Q: The target is a lipocalin-like domain-containing protein from Polaribacter.

Target sequence: MKNIFKLLFVTLLLVMACQSTSIKNEDVLGSWIDLSEAKLNFTLLENGVARSDNMETLLYQKWELKGDSLILTMKSIGNGASSIDKMAYKIEMPNSNKMILFTEYGSNEYLKKE

Starting minibinder sequence: MVSNDLKRAVYFLVRLLKAGAYEEVIHELQGMSKKEIIKIFYELLEEASEKKKKRIKKFLKKLEKDGDSVSAVEILQFLESLIKEDQ

Structure prediction before any mutation:
């Protein structure tokens, strides 16, 4: 009884690991067009460099991929003040040209610019 | 019950959100104190539908407990989700 449960648990963990497809750094590189009304377009470059493509008050600076999380470092500017914040998003890529970033409140979809 | 200045600020932010002027919302939020942001959310709570009140109360608890770690971007994302719920 106990040995069967341990074997099933180990097998389940192995199946989860085999089914988990890690998103790699090279997969997220490029320019991404925000499909939402916000239109917050950004580019992810080599060496963890990020930039905003069409924004002046929200400046993406850095990115890091940790497992299923994309961490973006952003500078927000307004009313004579600025702050730098790290935002962690769960990331999914249904294909090489589509990125989905999830927040606690919803998700945003992006298409890779050609 | 609530000052006219606060109501005007809330109306202005909601108008910006509905117009998709998200950079302008970031601009306004960045300059606000935690206390000012919390007051705005209490005003939103007063005018919200019953469905939205539960979500706003939950976000208010986060702001009151952990507001220094809640960025303007996260506040914008929450506000956007409230607007999308009407559609």
């Amino acid at each position: 009884m106990k040995n069967i449960f341990k074997l099933l648990f180990v097998t389940l963990l192995l199946v989860m690991a085999c089914q988990s497809t890690s998103i790699k750094n090279e997969d997220v590189l490029g320019s991404w067009i925000d499909l939402s009304e916000a239109k917050l377009n950004f580019t992810l470059l080599e060496n963890g460099v990020a930039r905003s493509d069409n924004m002046e008050t929200l400046l993406y600076q850095k990115w890091e991929l940790k497992g299923d999380s994309l961490i973006l470092t952003m500078k927000s500017i307004g009313n004579g003040a600025s702050s730098i914040d790290k935002m962690a998003y769960k990331i999914e890529m249904p294909n090489s040209n589509k990125m989905i970033l999830f927040t606690e409140y919803g998700s945003n979809e992006y298409l890779k610019k050609e | 019950m609530v000052s006219n200045d606060l109501k005007r600020a809330v109306y202005f932010l909601v108008r910006l959100l509905k117009a998709g002027a998200y950079e302008e919302v970031i601009h306004e939020l960045q300059g606000m104190s935690k206390k000012e942001i919390i007051k705005i959310f209490y005003e939103l709570l007063e005018e919200a539908s019953e469905k939205k009140k539960k979500r706003i109360k939950k976000f208010l608890k986060k702001l009151e407990k952990d507001g220094d770690s809640v960025s303007a971007v996260e506040i914008l994302q929450f506000l956007e989700s409230l607007i999308k719920e009407d559609q």

A: All structures and binding effects here are predictions drawn from modelled interfaces, not measurements.

Q: What does F78I do in the binder's fifth helix?

A: It ranks worse than the starting design, which remains the reference. Binder F78 rests against target Y105, whereas with isoleucine the complex cannot be modelled reliably. The new contacts are therefore unknown, but a branched aliphatic side chain may be a poor substitute for an aromatic ring beside this tyrosine.

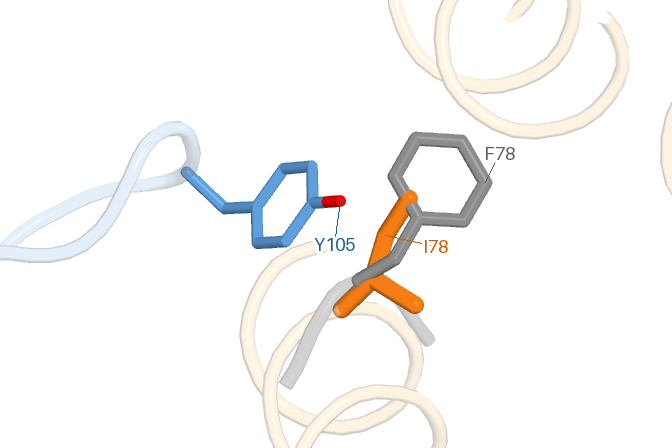
F78I beside target Y105, with the old side chain in gray, the new one in orange and target residues in blue. Throughout, dashed lines are the polar contacts of just the one model drawn; the text counts only contacts that most of the models share.

Q: How does G31Y, in helix 2, fare?

A: It is a predicted loss, so the glycine stays. Binder G31 only grazes target G78 and N79, and the tyrosine variant has no trustworthy bound arrangement. One possible reason is that a large ring does not fit where the helix passes this part of the target.

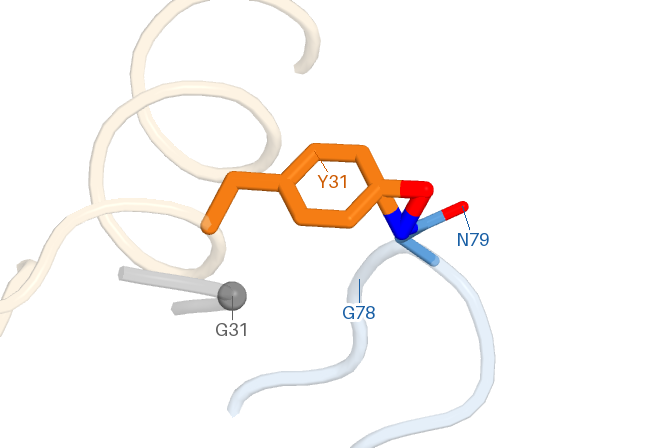
G31Y with target G78 and N79.

Q: What about S81H in helix 5?

A: This variant ranks better and becomes the reference. The serine touches only target Y105, while histidine extends along Y105, G106 and S107. Binder E74 also gains contact with target M87, although binder E23 and H27 lose hydrogen bonds to the target backbone. The larger ring probably helps by covering surface that serine cannot reach.

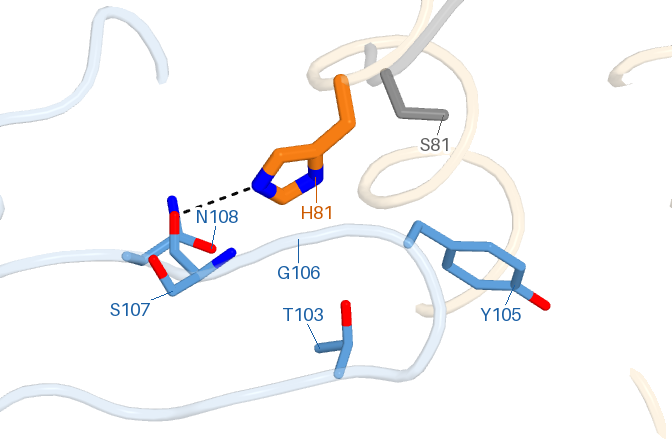
S81H with target T103, Y105, G106, S107 and N108.

Q: And E80T, one position earlier in that helix?

A: The ranking is about the same, and the substitution is not kept. Binder E80 hydrogen-bonds to target S36 and N108, while the shorter threonine makes no lasting contact. Those bonds seem to be worth little, perhaps because water can satisfy the same polar groups.

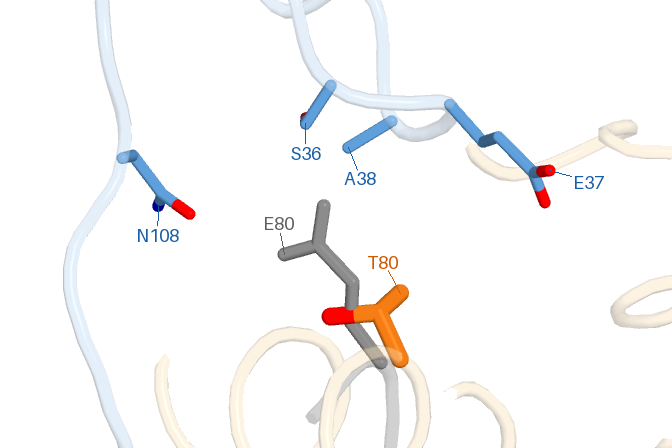
E80T with target S36, E37, A38 and N108.

Q: What happens with S71P, in the loop leading into helix 5?

A: It is predicted to stabilize the complex and is carried forward. Serine lies against target D85, and proline keeps that contact while also reaching M87. Elsewhere, binder E23 settles against target E56. Proline's nonpolar ring suits a methionine neighbor, and its restricted backbone may also steady the loop.

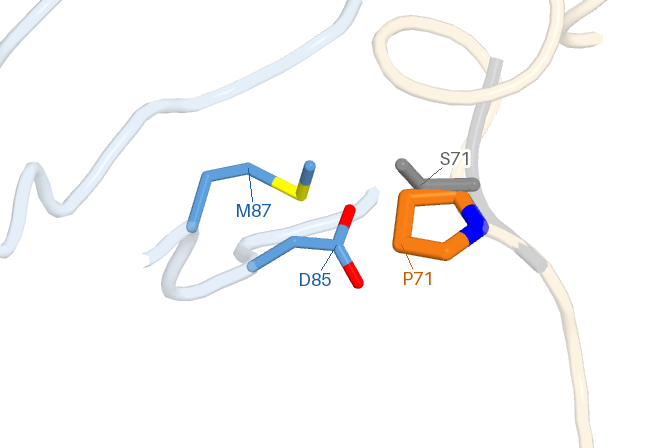
S71P with target D85 and M87.

Q: How does E23D+H27W, both in helix 2, compare?

A: The pair is predicted to improve binding and gives the new reference. Binder D23 keeps the glutamate's contacts with target M55, E56 and T57, adds hydrogen bonding to T57, and in this model avoids the close approach to E56's negative charge. Binder W27 covers target T57 and I77 as well as the G78 and N79 that histidine touches, though a backbone hydrogen bond to N79 drops out. A shorter acid with more hydrogen bonding and a broader ring are both plausible benefits, but neither is tested alone, so the credit cannot be divided.

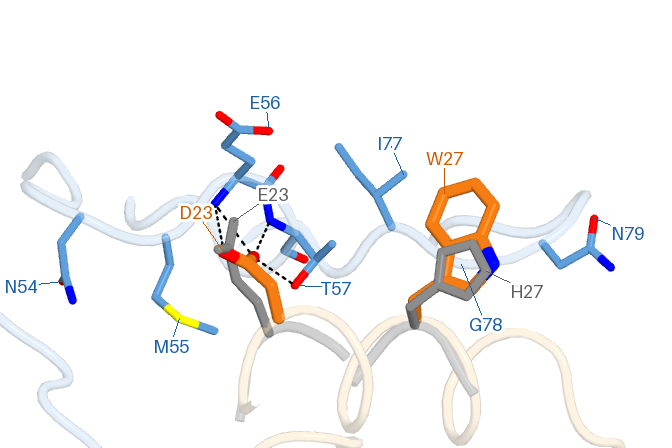
E23D+H27W with target M55, E56, T57, I77, G78 and N79.

Q: What does V73P do in helix 5?

A: It makes no clear difference to the ranking, so valine stays. Both side chains sit against target L58, M74 and M87. A compact nonpolar residue appears to be enough for this patch, and proline is probably tolerated because it falls near the start of the helix, where its missing amide hydrogen matters little.

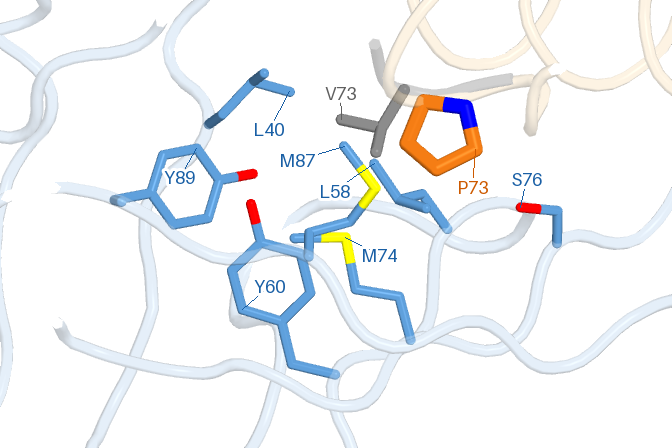
V73P with nearby target residues, including L58, M74 and M87.

Q: And E80P, farther along the same helix?

A: That is a large predicted loss, and the reference is unchanged. Here binder E80 touches target A38 and hydrogen-bonds to its backbone. Proline touches E37 and A38 without that bond, and binder W27 loses contact with target T57. Since threonine is tolerated without any lasting contact, the missing bond is an unlikely explanation. More probably, proline this far into the helix disrupts its backbone.

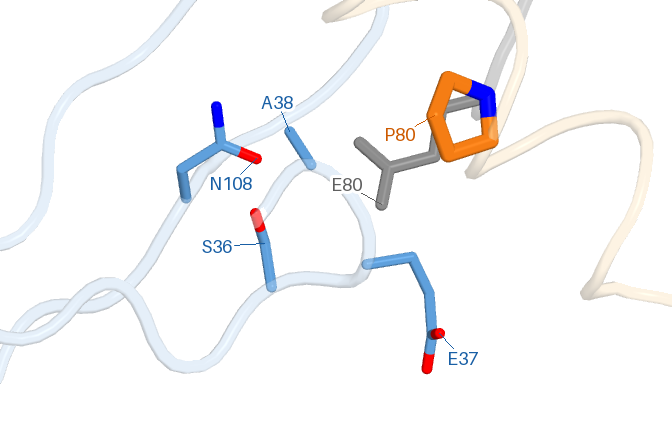
E80P with target S36, E37, A38 and N108.

Q: What is the outcome of P71E in the binder's loop?

A: It ranks far worse, so proline is retained. Glutamate still touches target D85 and M87, but it places a negative charge next to that of D85. Repulsion is a likely cause, possibly compounded by the loss of proline's rigidity. The same neighbors can evidently be met with very different chemistry.

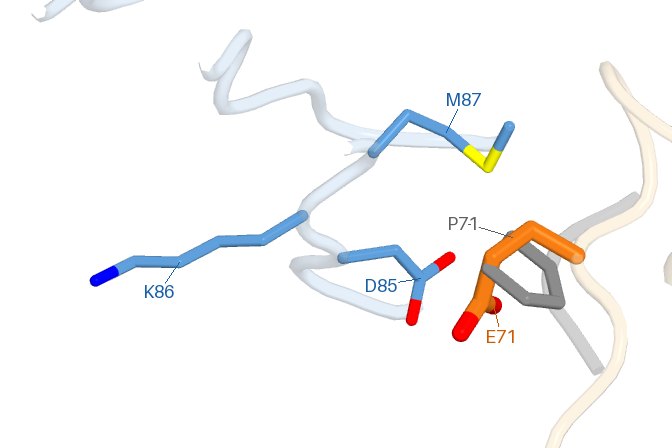
P71E with target D85, K86 and M87.

Q: How does the charge reversal E74K in helix 5 turn out?

A: It is predicted to impair binding and is dropped. Binder E74 lies against target M87 and Y105 and hydrogen-bonds to the tyrosine, whereas lysine keeps only the M87 contact. A positive charge might seem suited to the nearby target E104, but no salt bridge forms from this lysine. Losing the hold on Y105 may account for the result.

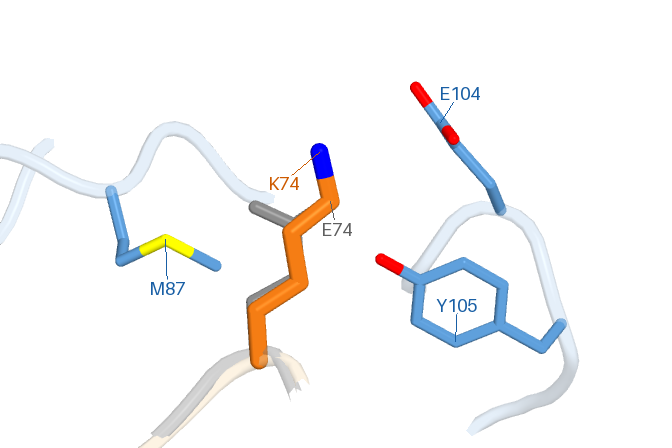
E74K with target M87, E104 and Y105.

Q: What about I26H in helix 2?

A: This is a predicted gain, and it becomes the reference. Isoleucine touches only target T57. Histidine fits among M55, T57, L58 and S76, and hydrogen-bonds to both the side chain and backbone of T57. A ring with polar nitrogens seems well matched to this mixture of nonpolar and hydroxyl groups. Elsewhere, binder R55 gains a hydrogen bond to the backbone of target Y105, while binder D23 comes close to the like charge of target E56.

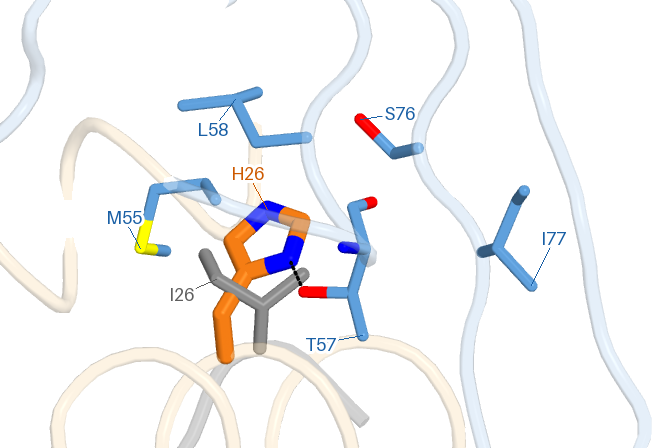
I26H with target M55, T57, L58, S76 and I77.

Q: How does G31Q+E74W, spanning helices 2 and 5, fare?

A: It is expected to be a weaker binder than the reference, and neither substitution is kept. Binder Q31 presses against target G78 and N79, which glycine only skims. Binder W74 still meets target M87 and Y105 and removes the like-charge pairing with E104, but the backbone hydrogen bond to Y105 is gone. Crowding at position 31 would agree with G31Y, and a poorer hold on Y105 would agree with E74K, so either or both could be responsible.

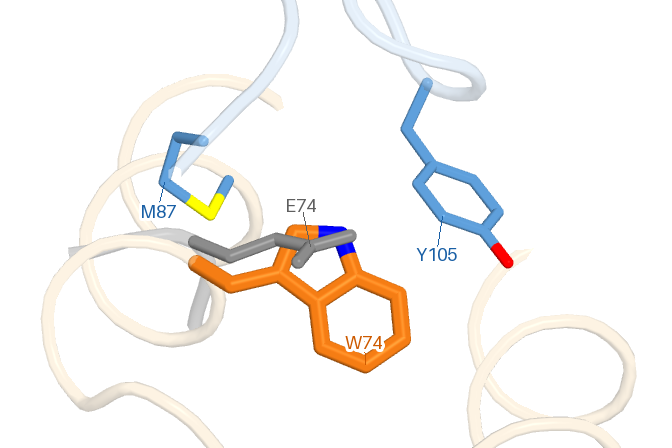
The E74W substitution with target M87 and Y105.

Q: What does V14I do in helix 1?

A: The ranking is essentially unchanged, and valine stays. Neither residue makes a persistent contact with the target, although binder E80 now touches target A38. A conservative swap away from the interface would be expected to matter little.

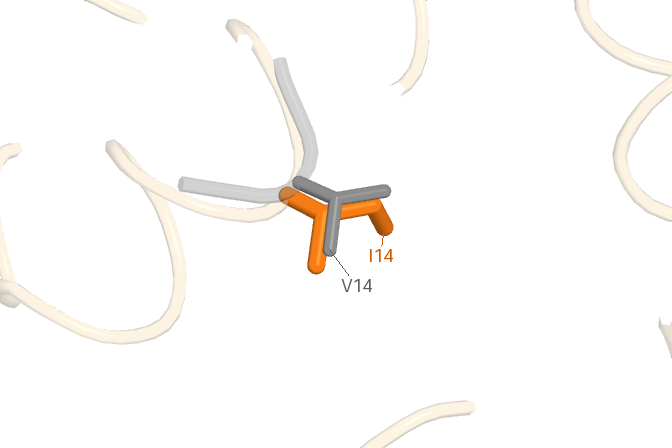
V14I, with no target residue close enough to be drawn.

Q: What happens when V73P is made in the reference that now carries H26?

A: It again ranks about level and is not adopted. Valine now touches target L58 and M87, and proline adds M74. Some hydrogen bonds appear elsewhere, including one from binder H26 to target S76, while the backbone bond from binder E74 to target Y105 disappears. The two compact side chains still look interchangeable.

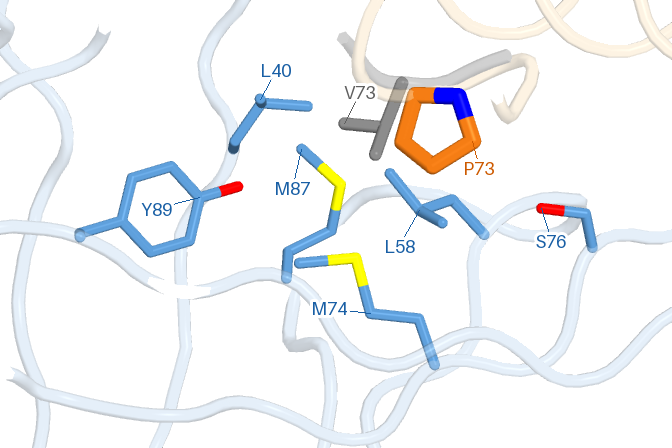
V73P with nearby target residues, including L58, M74, S76 and M87.

Q: And E80Q in helix 5?

A: There is no clear predicted gain or loss, so glutamate remains. In this reference, binder E80 only brushes target S36, E37, A38 and N108. Glutamine forms a hydrogen bond to S36, while binder E74 loses its backbone bond to target Y105. Together with E80T, this suggests that neither the charge nor the hydrogen bonding at position 80 is important.

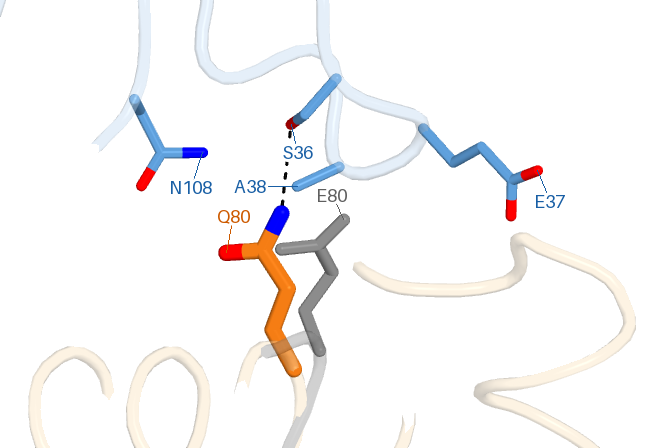
E80Q with target S36, E37, A38 and N108.

Q: What is the effect of E28D in helix 2?

A: It ranks much like the reference, which stands. Binder E28 has only a glancing contact with target N79, and the shorter aspartate has no consistent contact at all. This position seems too peripheral for the length of its acidic side chain to matter.

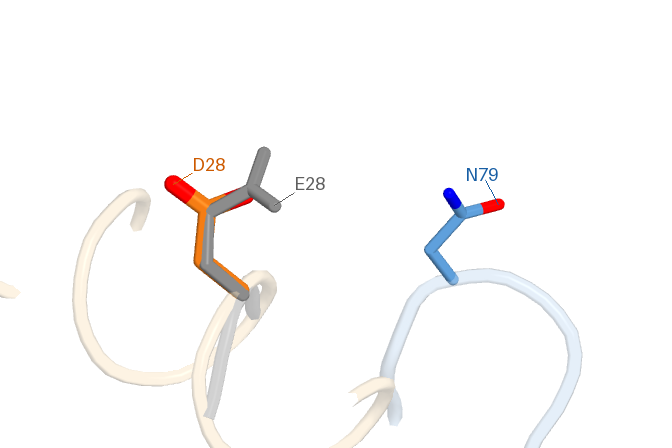
E28D with target N79.

Q: How does G31L, in the same helix, come out?

A: It is predicted to destabilize the complex by a large margin, so glycine is kept. Binder G31 lightly touches target G78, N79 and A81, while leucine only grazes N79. Binder Q30 trades its close fit against target I77 and G78 for hydrogen bonds to their backbone, and binder D23 loses its backbone bond to target T57. The added bulk may shift helix 2 against the target, which would fit the losses in the tyrosine and glutamine variants too.

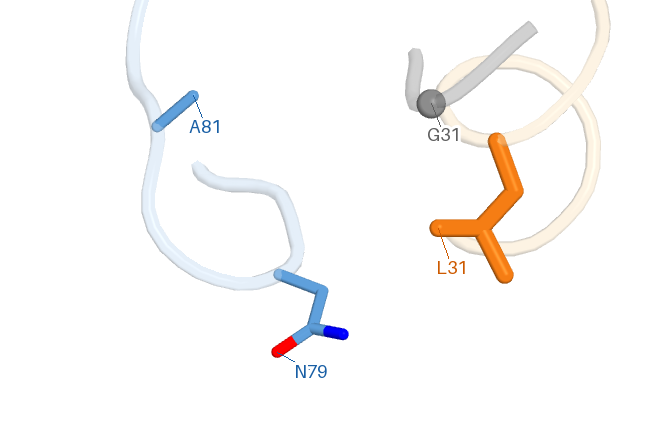
G31L with target N79 and A81.

Q: Which design is best overall?

A: It is the one carrying E23D+I26H+H27W+S71P+S81H. It ranks far better than the start, and its interface is predicted with confidence.

Final sequence: MVSNDLKRAVYFLVRLLKAGAYDEVHWELQGMSKKEIIKIFYELLEEASEKKKKRIKKFLKKLEKDGDSVPAVEILQFLEHLIKEDQ

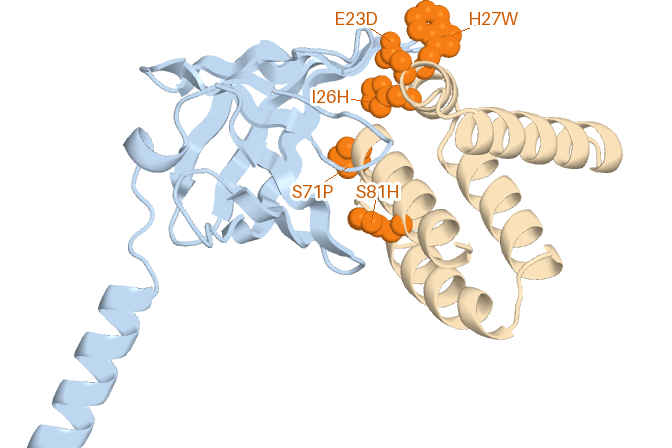
The whole final complex, with the target in pale blue, the binder in pale orange and the side chains that differ from the start as orange spheres.

Q: What does this target want from a binder?

A: The predictions favor an interface built on helices 2 and 5. In helix 2, binder D23 and H26 hydrogen-bond around target T57, and W27 spreads a broad ring over T57 and I77 to N79, though D23 and W27 are supported only as a pair. Binder Q30 adds a hydrogen bond to target S83, and position 31 does best as glycine.

Around target Y105, the predictions favor aromatic F78 and glutamate at binder position 74, with H81 reaching on to target G106 through N108. Binder R55, F59 and K62 in helix 4 also engage target Y105 or E104, and binder Q77 bonds to target Y89, but these positions are not varied. Compact nonpolar residues suit the patch around target M87: proline at binder position 71, and valine or proline at 73.

Binder positions 14, 28 and 80 tolerate modest changes. The predictions disfavor bulk at 31, a negative charge at 71 beside target D85, proline at 80, and substitutions at 74 or 78 that disturb the fit against target Y105.